The target is the bacterial twitching motility protein PilT.

Target sequence: MSGKVFLDANILVYAHDRDAVDKHLIALEIVRDLWEKRSGVLSNQILQELYVGVTKKILKPIARSEAREIIRTYACWSIREITPMSIIRASEIEEKHKISFWDALVIIAAYEAKCEKILTEDLNSGQVIEGVLIENPFKKTKG

Starting minibinder: EELSEEELKELVDEFFDELEEAEEEGEDDDEEISELMFSLAKKLPPDAPYEEFREAFVARPGKEAEELVGSVFFIYITYFRRR

A model of the two together, with the target as the first chain:
């Protein structure tokens, strides 16, 4: 069960946003691979951000009832709970690495789940923070 | 295209028949099972109600049916139901 990968919210939003075109297709492949291998990890923060993203931020927002159905389907995934201790540790990471508090929460959730990497568009691809590799899966799409 | 309750039951029965056949042939690794689930999810109509879908699954005997329904619905919602 090694090789866990944490998914940042924007990847899940792309998976449910057809108007994201190439990123939509890449996100769907990522989600399928991690689901099939049972190696994907999310947190309750990621699901909250997914809900807000698909109902308010994408070009063609999804109705709330449909968004609730989407959230329901992620119950089959590994979900990390953000606790008061997670918040305290994220604050320390925010200060140490000079990143946003919200990015620090992503890092702490991935660390606590023993993830090898985080897939995200944010932060610098290739960077290692607290032993967790940051990877942007959209960075090199020209072939 | 809307499916009748009987047609949905037939699709679910076909899925479990294929699953049993794969198990008998030793072709039941995660990727093979995933492909069977994608095949079923692809056949579902737009706006298929979760409750009817779940009922067709749980009508079959065995604990496996309840564990699989969530996975097939995740695939359907994520990859096939159009928004």
């Amino acid at each position: 069960m090694s090789g866990k990968v944490f998914l940042d919210a924007n990847i899940l939003v792309y998976a449910h946003d057809r108007d994201a075109v190439d990123k939509h297709l890449i996100a769907l492949e990522i989600v399928r691979d991690l689901w099939e291998k049972r190696s994907g990890v999310l947190s309750n923060q990621i699901l909250q951000e997914l809900y807000v993203g698909v109902t308010k931020k994408i070009l063609k927002p999804i109705a709330r009832s449909e968004a609730r159905e989407i959230i329901r389907t992620y119950a089959c995934w590994s979900i990390r709970e953000i606790t008061p201790m997670s918040i305290i540790r994220a604050s320390e990471i925010e200060e140490k690495h000079k990143i946003s508090f919200w990015d620090a929460l992503v890092i702490i959730a991935a660390y606590e789940a023993k993830c090898e990497k985080i897939l995200t568009e944010d932060l610098n691809s290739g960077q290692v923070i607290e032993g967790v590799l940051i990877e942007n899966p959209f960075k090199k799409t020209k072939g | 295209e809307e499916l009748s309750e009987e047609e949905l039951k037939e699709l679910v029965d076909e899925f479990f028949d294929e699953l049993e056949e794969a198990e008998e042939e030793g072709e039941d690794d995660d990727e093979e099972i995933s492909e069977l689930m994608f095949s079923l999810a692809k056949k579902l109509p737009p706006d298929a109600p979760y409750e009817e879908f779940r009922e067709a699954f749980v009508a079959r005997p065995g604990k496996e049916a309840e564990e699989l329904v969530g996975s097939v619905f995740f695939i359907y919602i994520t990859y096939f139901r159009r928004r």

All structures and outcomes here come from computational prediction, and none was measured in an experiment.

## Step 1: E35N/Y79H/R83H

In the starting binder, Glu35 formed a salt bridge with target Arg32, and Arg83 grazed target Glu66. Binder Tyr79, on helix 4, lay against target Leu28 and Arg32 and hydrogen-bonded to their backbone.

The variant ranked worse and could not be placed reliably on the target. Losing the salt bridge or shortening the tyrosine's reach may have been responsible.

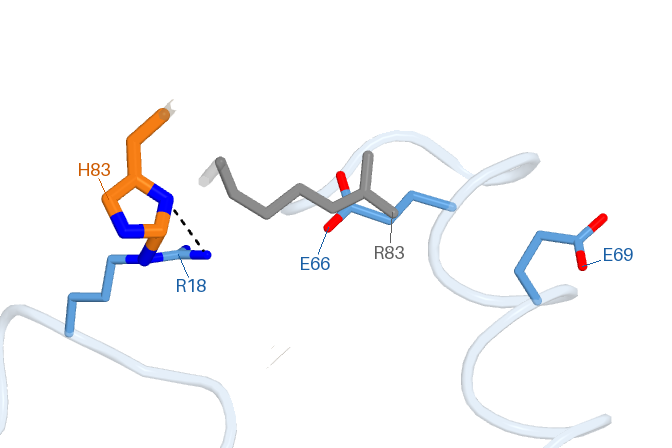
R83H near target Arg18, Glu66 and Glu69, with the old side chain gray, the new one orange and target residues blue. The close-ups each come from a single predicted structure, whose polar contacts are dashed; the text counts only contacts that most of the models share.

## Step 2: E67Y/R81K

Binder Glu67 had no lasting contact, while Arg81 paired with target Glu69.

This design also ranked below the start, with an uncertain binding mode. Lysine keeps the positive charge but offers fewer hydrogen bonds than arginine; whether that or the new tyrosine mattered was unclear.

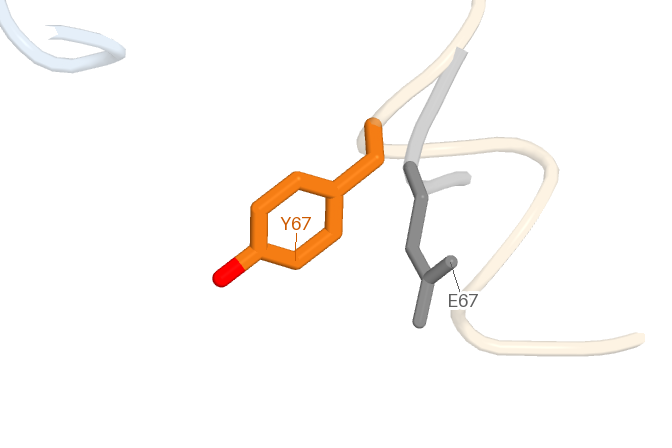
E67Y laid onto the earlier design's pose, with no target residue close enough to draw.

## Step 3: S34N/F74K/Y79A/R82Q

Binder Phe74 sat among target Val31, Trp35, Thr73, Tyr74, Cys76 and Trp77, and binder Tyr79 covered target Leu28 and Arg32. The binder's Ser34 touched target Trp35 and hydrogen-bonded to Glu36, while its Arg82 lay near the like-charged target Arg18.

The result ranked worse, and no dependable pose emerged. Two aromatic rings were gone, and putting a charged lysine in a largely hydrophobic pocket was probably costly.

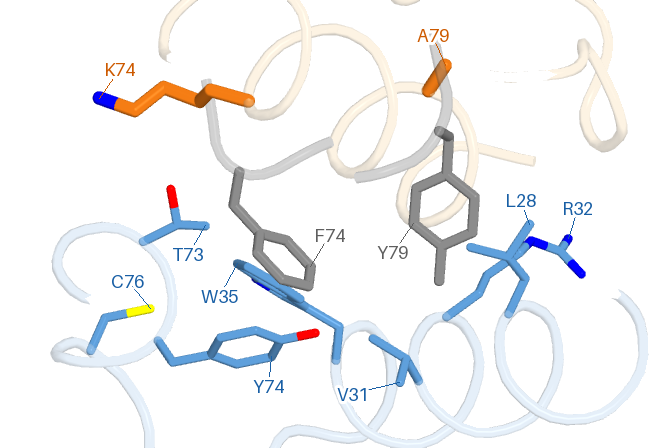
F74K and Y79A beside target Leu28, Val31, Arg32, Trp35 and Tyr74.

## Step 4: F38E/Y79M/R81Y

Binder Phe38 and Tyr79 both leaned on target Arg32, and binder Arg81 supplied the salt bridge to target Glu69.

The ranking became far worse, with the binder's position unresolved. Aromatic rings can shelter an arginine side chain, so removing both may have hurt, as may losing the charge pair.

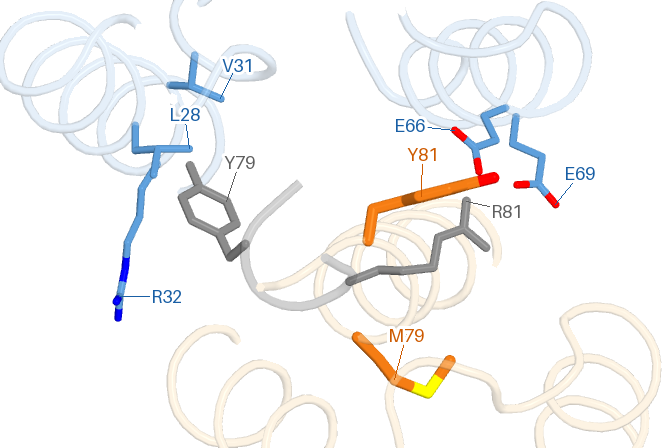
R81Y and Y79M laid onto the earlier design's pose, near target Leu28, Arg32, Glu66 and Glu69.

## Step 5: I75T/T78I/Y79H

On helix 4 of the binder, Ile75 touched target Trp35, Thr78 touched target His16, and Tyr79 met target Leu28 and Arg32.

This variant ranked far worse and had no trustworthy placement. Threonine offers a tryptophan less nonpolar surface than isoleucine does, though any of the three substitutions could have contributed.

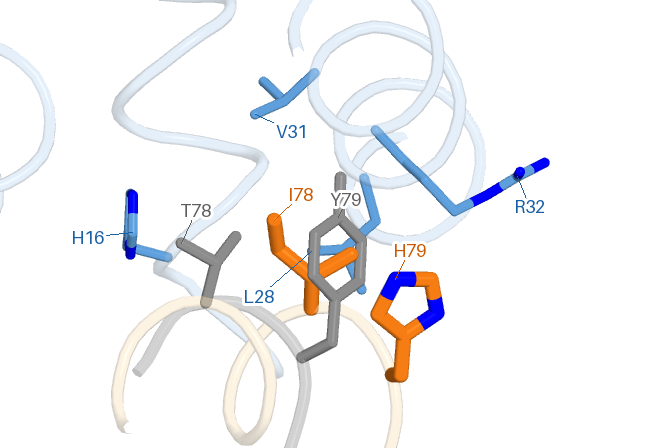
T78I and Y79H with target His16, Leu28, Val31 and Arg32.

## Step 6: E67Y/S71E/F74W

Binder Glu67 made no stable contact, Ser71 rested against target Trp35, and Phe74 occupied the pocket around target Val31, Trp35 and Tyr74.

The design ranked better and became the running best. Its pose shifted, and binder Trp74 reached target His16, Leu28 and Arg32, leaving Cys76 and Trp77 and hydrogen-bonding to target Tyr74. Binder Tyr67 lay against target Trp35, Arg38 and Cys76, with a hydrogen bond to the Trp35 backbone, while binder Glu71 kept touching Trp35. The larger rings probably covered the patch more fully. E67Y had also been part of the worse design in step 2, so its value may depend on its partners.

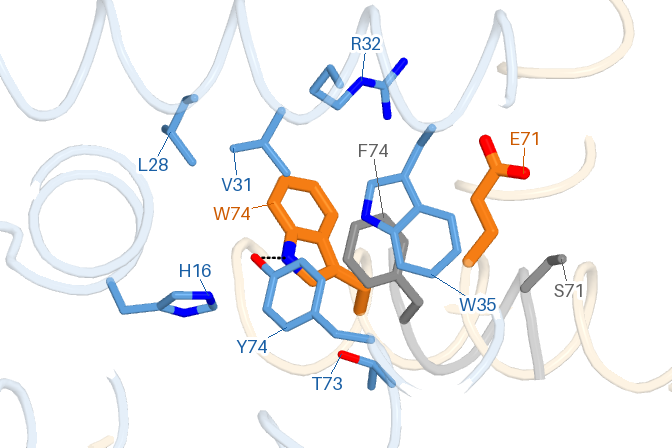
F74W and S71E among target His16, Leu28, Arg32, Trp35 and Tyr74.

## Step 7: Y50F/F73H

In the new pose, binder Tyr50 touched target Arg72, and binder Phe73 touched target Thr73.

Together the substitutions ranked better and were carried forward. Binder His73 stayed against target Thr73 and added a hydrogen bond to Glu69, whereas binder Phe50 had no lasting contact. Contacts with target His16 and Arg18 were lost elsewhere. A polar ring beside a carboxylate is a plausible source of the gain, although it was not tested alone.

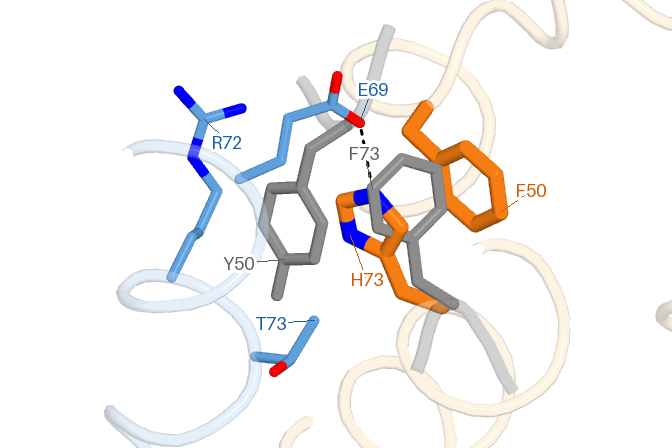
F73H and Y50F near target Glu69, Arg72 and Thr73.

## Step 8: E71D/Y79M

Binder Glu71 lay along target Trp35, and binder Tyr79 lay against target Leu28 and Arg32.

The pair ranked far worse than the running best, and the pose became uncertain. Aspartate is shorter and less favorable in helices than glutamate, and methionine lacks a flat ring, so either could have loosened the fit.

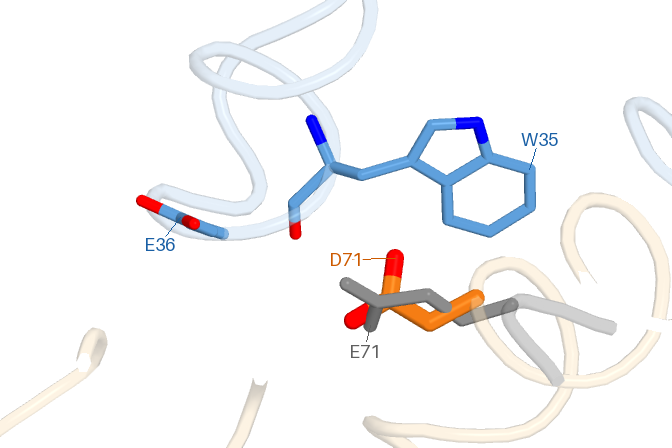
E71D laid onto the earlier design's pose, beside target Trp35 and Glu36.

## Step 9: S34D/G70L

In the running best, binder Ser34 hydrogen-bonded to target Glu36, and binder Gly70 only brushed target Trp35 and Thr73.

A worse ranking followed. Binder Asp34 gained a salt bridge with target Arg32 but sat close to the negative Glu36. Binder Leu70 met target Thr73 and Cys76, while the binder lost its hold on target Trp77 and a salt bridge to Arg72. Repulsion or crowding may have outweighed the new contacts.

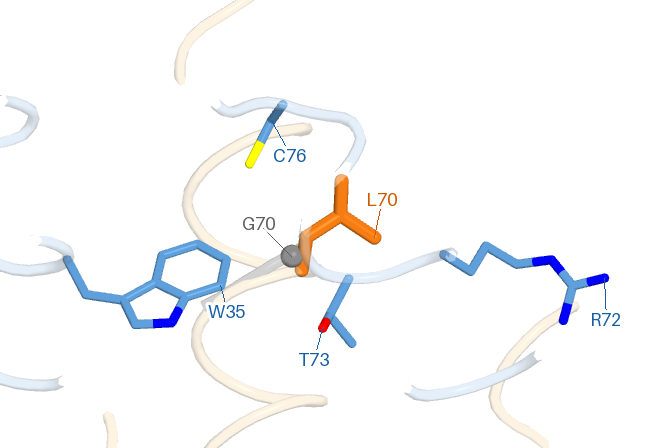
G70L with target Trp35, Arg72, Thr73 and Cys76.

## Step 10: M37A/T78A/R81K/R82E

Binder Met37 and Arg82 had no persistent contacts. The binder's Thr78 touched target Leu28, and its Arg81 paired with target Glu69.

This combination ranked better and became the running best. Binder Lys81 kept the salt bridge, touched target Glu66 and made a backbone hydrogen bond to Arg18. Binder Ala78 only skimmed the target, and Ala37 and Glu82 stayed clear. Binder Trp74 regained target His16, now with a hydrogen bond. The smaller residue at 78 may have let the helix settle, but no substitution was isolated, and R81K had also appeared in step 2.

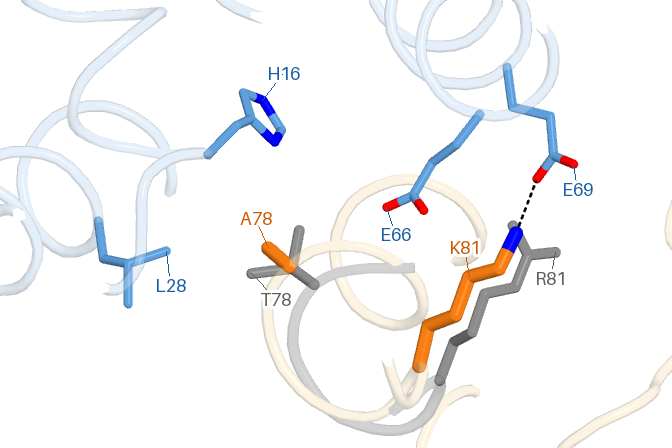
R81K and T78A near target His16, Leu28, Glu66 and Glu69.

## Step 11: E64K/H73R/R83L

Binder Glu64 paired with target Arg38, and binder His73 hydrogen-bonded to target Glu69. Binder Arg83 formed a salt bridge with target Glu66, bonded to the His16 backbone and touched Arg18 and Ile62.

The variant ranked far worse, with no reliable pose. Reversing the charge at 64 and removing it at 83 probably disrupted both ends of the contact surface.

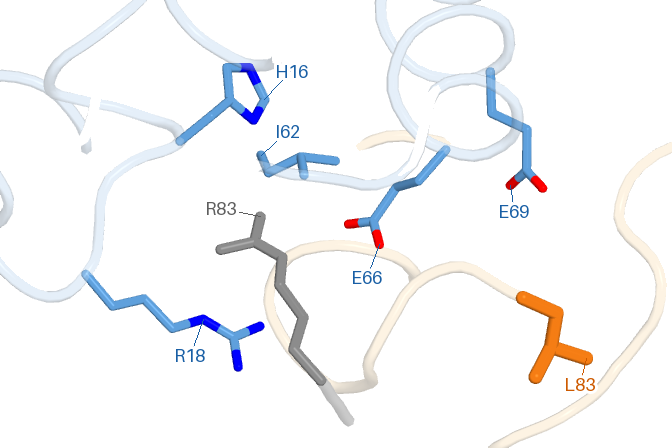
R83L laid onto the earlier design's pose, near target His16, Arg18, Ile62 and Glu66.

## Step 12: R54T/E71G/W74F/Y79K

The binder's Arg54 lay against target Arg72, its Glu71 against Trp35, and its Tyr79 against Leu28 and Arg32. Binder Trp74 filled the pocket, hydrogen-bonding to target His16 and Tyr74.

These changes ranked far worse and left the placement in doubt. Phenylalanine cannot donate tryptophan's hydrogen bond, glycine tends to weaken helices, and lysine may have been repelled by target Arg32.

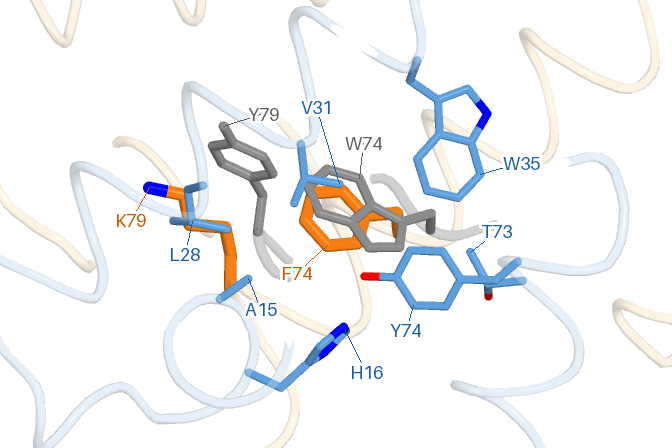
W74F and Y79K with target His16, Leu28, Val31, Trp35 and Tyr74.

## Step 13: Y67F/H73F/W74F/I77L

Binder Tyr67, His73 and Trp74 hydrogen-bonded to the target's Trp35 backbone, Glu69, and His16 and Tyr74, respectively. Binder Ile77 touched target Glu69 and Ile70.

The design ranked far worse, although it kept a pose. Binder Phe67 and Leu77 held similar contacts, but Phe73 hardly reached the target, and Phe74 occupied the pocket without hydrogen bonds. The salt bridge from binder Lys81 also disappeared. Despite a few new bonds elsewhere, this suggested that the polar groups on the rings mattered as well as their bulk.

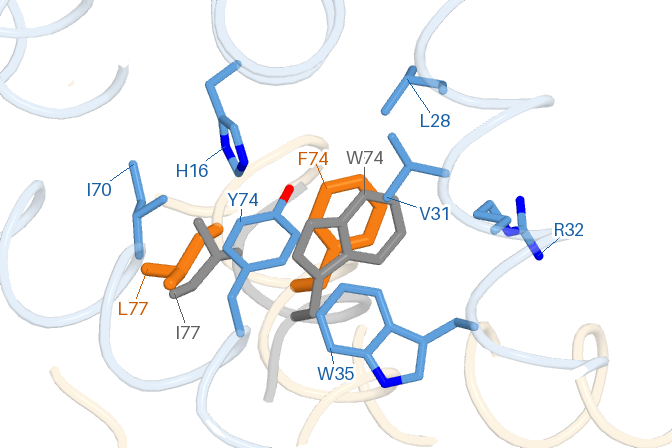
W74F and I77L among target His16, Val31, Trp35, Ile70 and Tyr74.

## Step 14: E25A/V58F

Neither binder Glu25, on helix 1, nor Val58, on helix 3, made steady contact with the target.

The ranking was essentially unchanged, and the running best stayed. The new side chains also remained off the interface. Binder Lys81 lost its salt bridge to target Glu69, which suggested that this pair was dispensable.

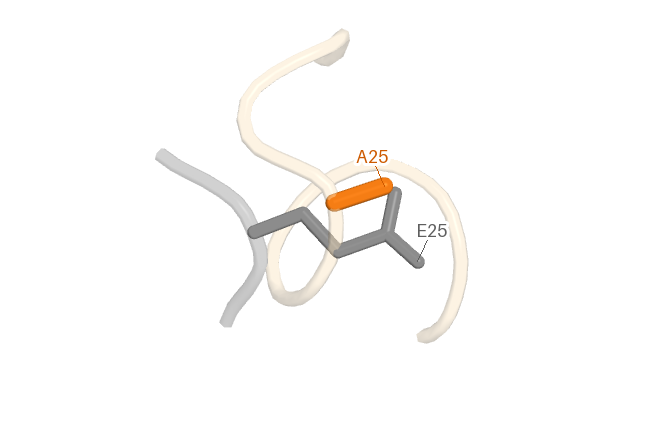
E25A, with no target residue close enough to draw.

## Step 15: S34D/F38H/Y67W

Binder Ser34 hydrogen-bonded to target Arg32 and touched Glu36, and binder Phe38 leaned on the same arginine. Binder Tyr67 fitted against target Trp35, Arg38 and Cys76.

This set ranked far worse and could not be positioned with confidence. Tryptophan may have been the wrong shape for the tyrosine's site, and aspartate again brought negative charge toward target Glu36.

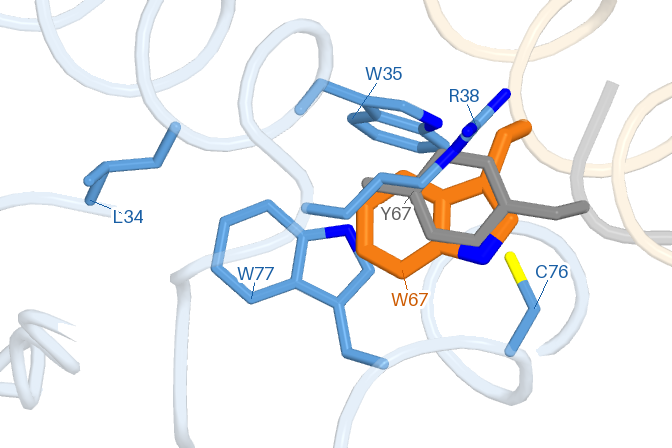
Y67W near target Trp35, Arg38, Cys76 and Trp77.

## Step 16: D29T/L36A

Binder Asp29, in a loop, and Leu36, on helix 2, had no regular target partners.

The variant ranked about level with the running best and was not kept. Neither replacement engaged the target, which probably explains the lack of effect.

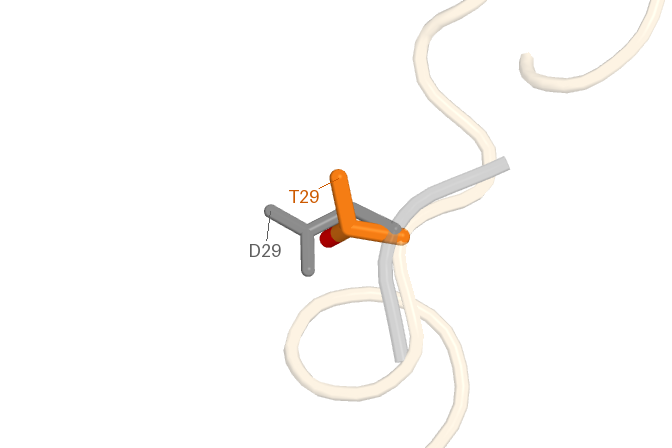
D29T, with no target residue near enough to show.

## Step 17: E35D/F38L

Binder Glu35 now only grazed target Arg32, while binder Phe38 rested on it.

The ranking hardly moved, so the running best stood. Binder Asp35 and Leu38 preserved those contacts, and binder Ser34 and Ile75 made additional ones with the arginine. A nonpolar side chain at 38 apparently sufficed without a ring.

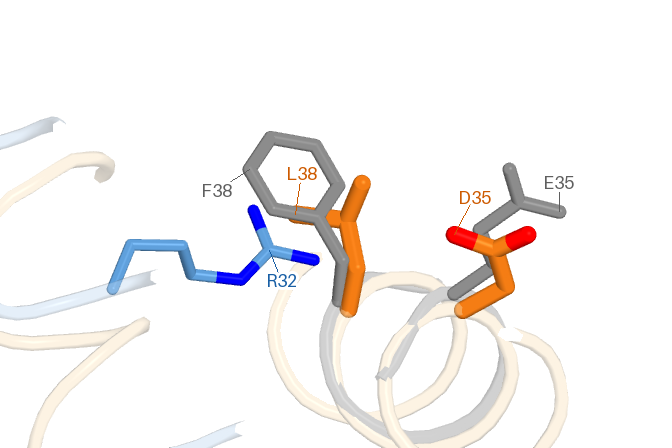
F38L and E35D beside target Arg32.

## Step 18: I33V/E66A/E71R/Y79M

The binder's Ile33 and Glu66 lightly touched target Arg38 and Cys76, respectively. Its Glu71 met target Trp35, and its Tyr79 met Leu28 and Arg32.

The outcome was a far worse ranking. Binder Arg71 touched target Trp35 and Glu36, Ala66 still brushed the target, and Val33 no longer did. Binder Met79 scarcely reached the tyrosine's former partners, and the polar links from binder Ser34 and Lys81 to target Arg32 and Glu69 were lost. Poorer coverage at 79 was a likely contributor.

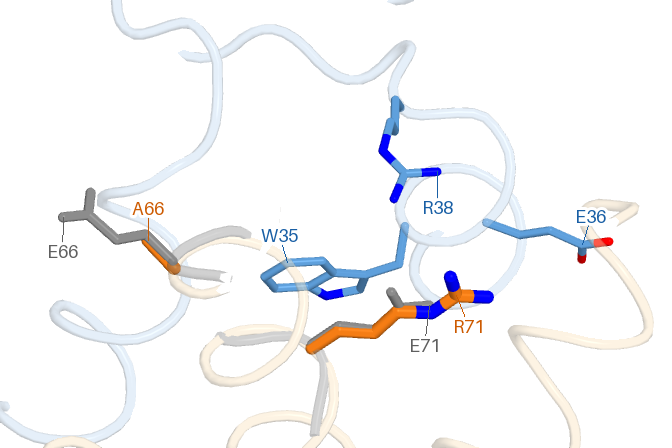
E71R and E66A near target Trp35, Glu36 and Arg38.

## Step 19: D30E/E51P

Binder Asp30 touched target Glu36, and binder Glu51 formed a salt bridge with target Arg72.

The design ranked about the same and was not adopted. Binder Glu30 kept its contact, while Pro51 gave up the salt bridge, which therefore seemed to add little.

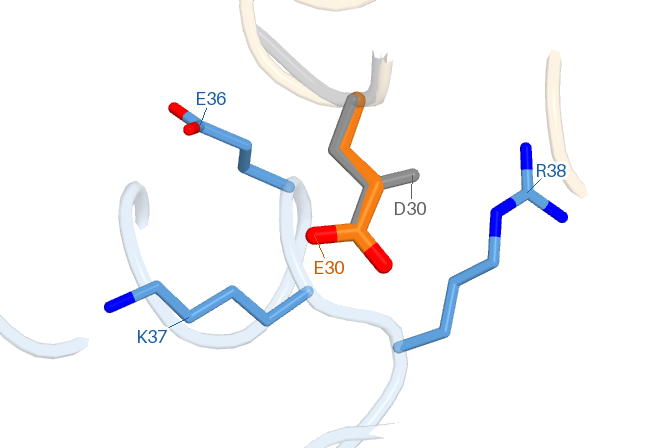
D30E beside target Glu36, Lys37 and Arg38.

## The final design

The best design overall came from step 10 and combined M37A/Y50F/E67Y/S71E/F73H/F74W/T78A/R81K/R82E. It ranked far better than the start and had a confidently predicted interface.

Final sequence: EELSEEELKELVDEFFDELEEAEEEGEDDDEEISELAFSLAKKLPPDAPFEEFREAFVARPGKEAEYLVGEVHWIYIAYFKER

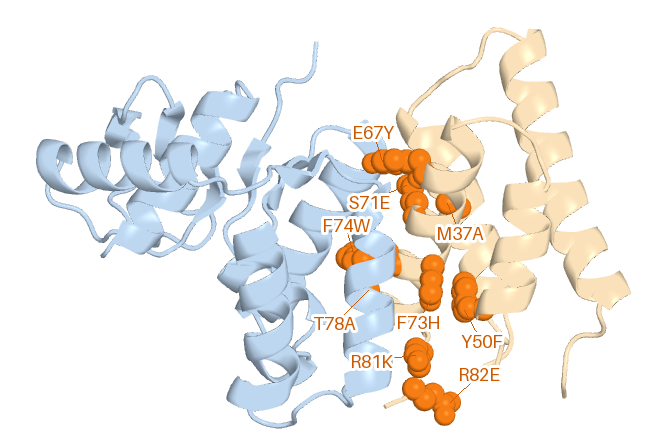
The final complex, with the target pale blue, the binder pale orange and side chains that differ from the start as orange spheres.

## What the target wants

The predictions favor an interface carried by binder helix 4, with rings that both cover surface and form hydrogen bonds. They favor tryptophan at 74, in the pocket lined by target His16, Leu28, Val31, Arg32, Trp35 and Tyr74; tyrosine at 67, against target Trp35 and Arg38; and histidine at 73, beside target Glu69. Tyrosine at 79, over target Leu28 and Arg32, also appears important: every variant that replaced it ranked worse, although each carried other substitutions.

Around this core, the preferred binder has glutamate at 71 along target Trp35, serine at 34, and nonpolar side chains at 38 and 77. At the edges, binder Glu64 complements target Arg38, and binder Arg83 complements target Glu66. The salt bridges from binder positions 51 and 81 seem less important, and positions 25, 29, 36 and 58 tolerated change.

The predictions argue against lysine in the pocket, exchanging the hydrogen-bonding rings for phenylalanine, aspartate at 34 near target Glu36, extra bulk at 67 or 70, and disrupting the charge pairs at 64 and 83. Each of these warnings rests on combined substitutions, so their individual effects on predicted binding remain uncertain.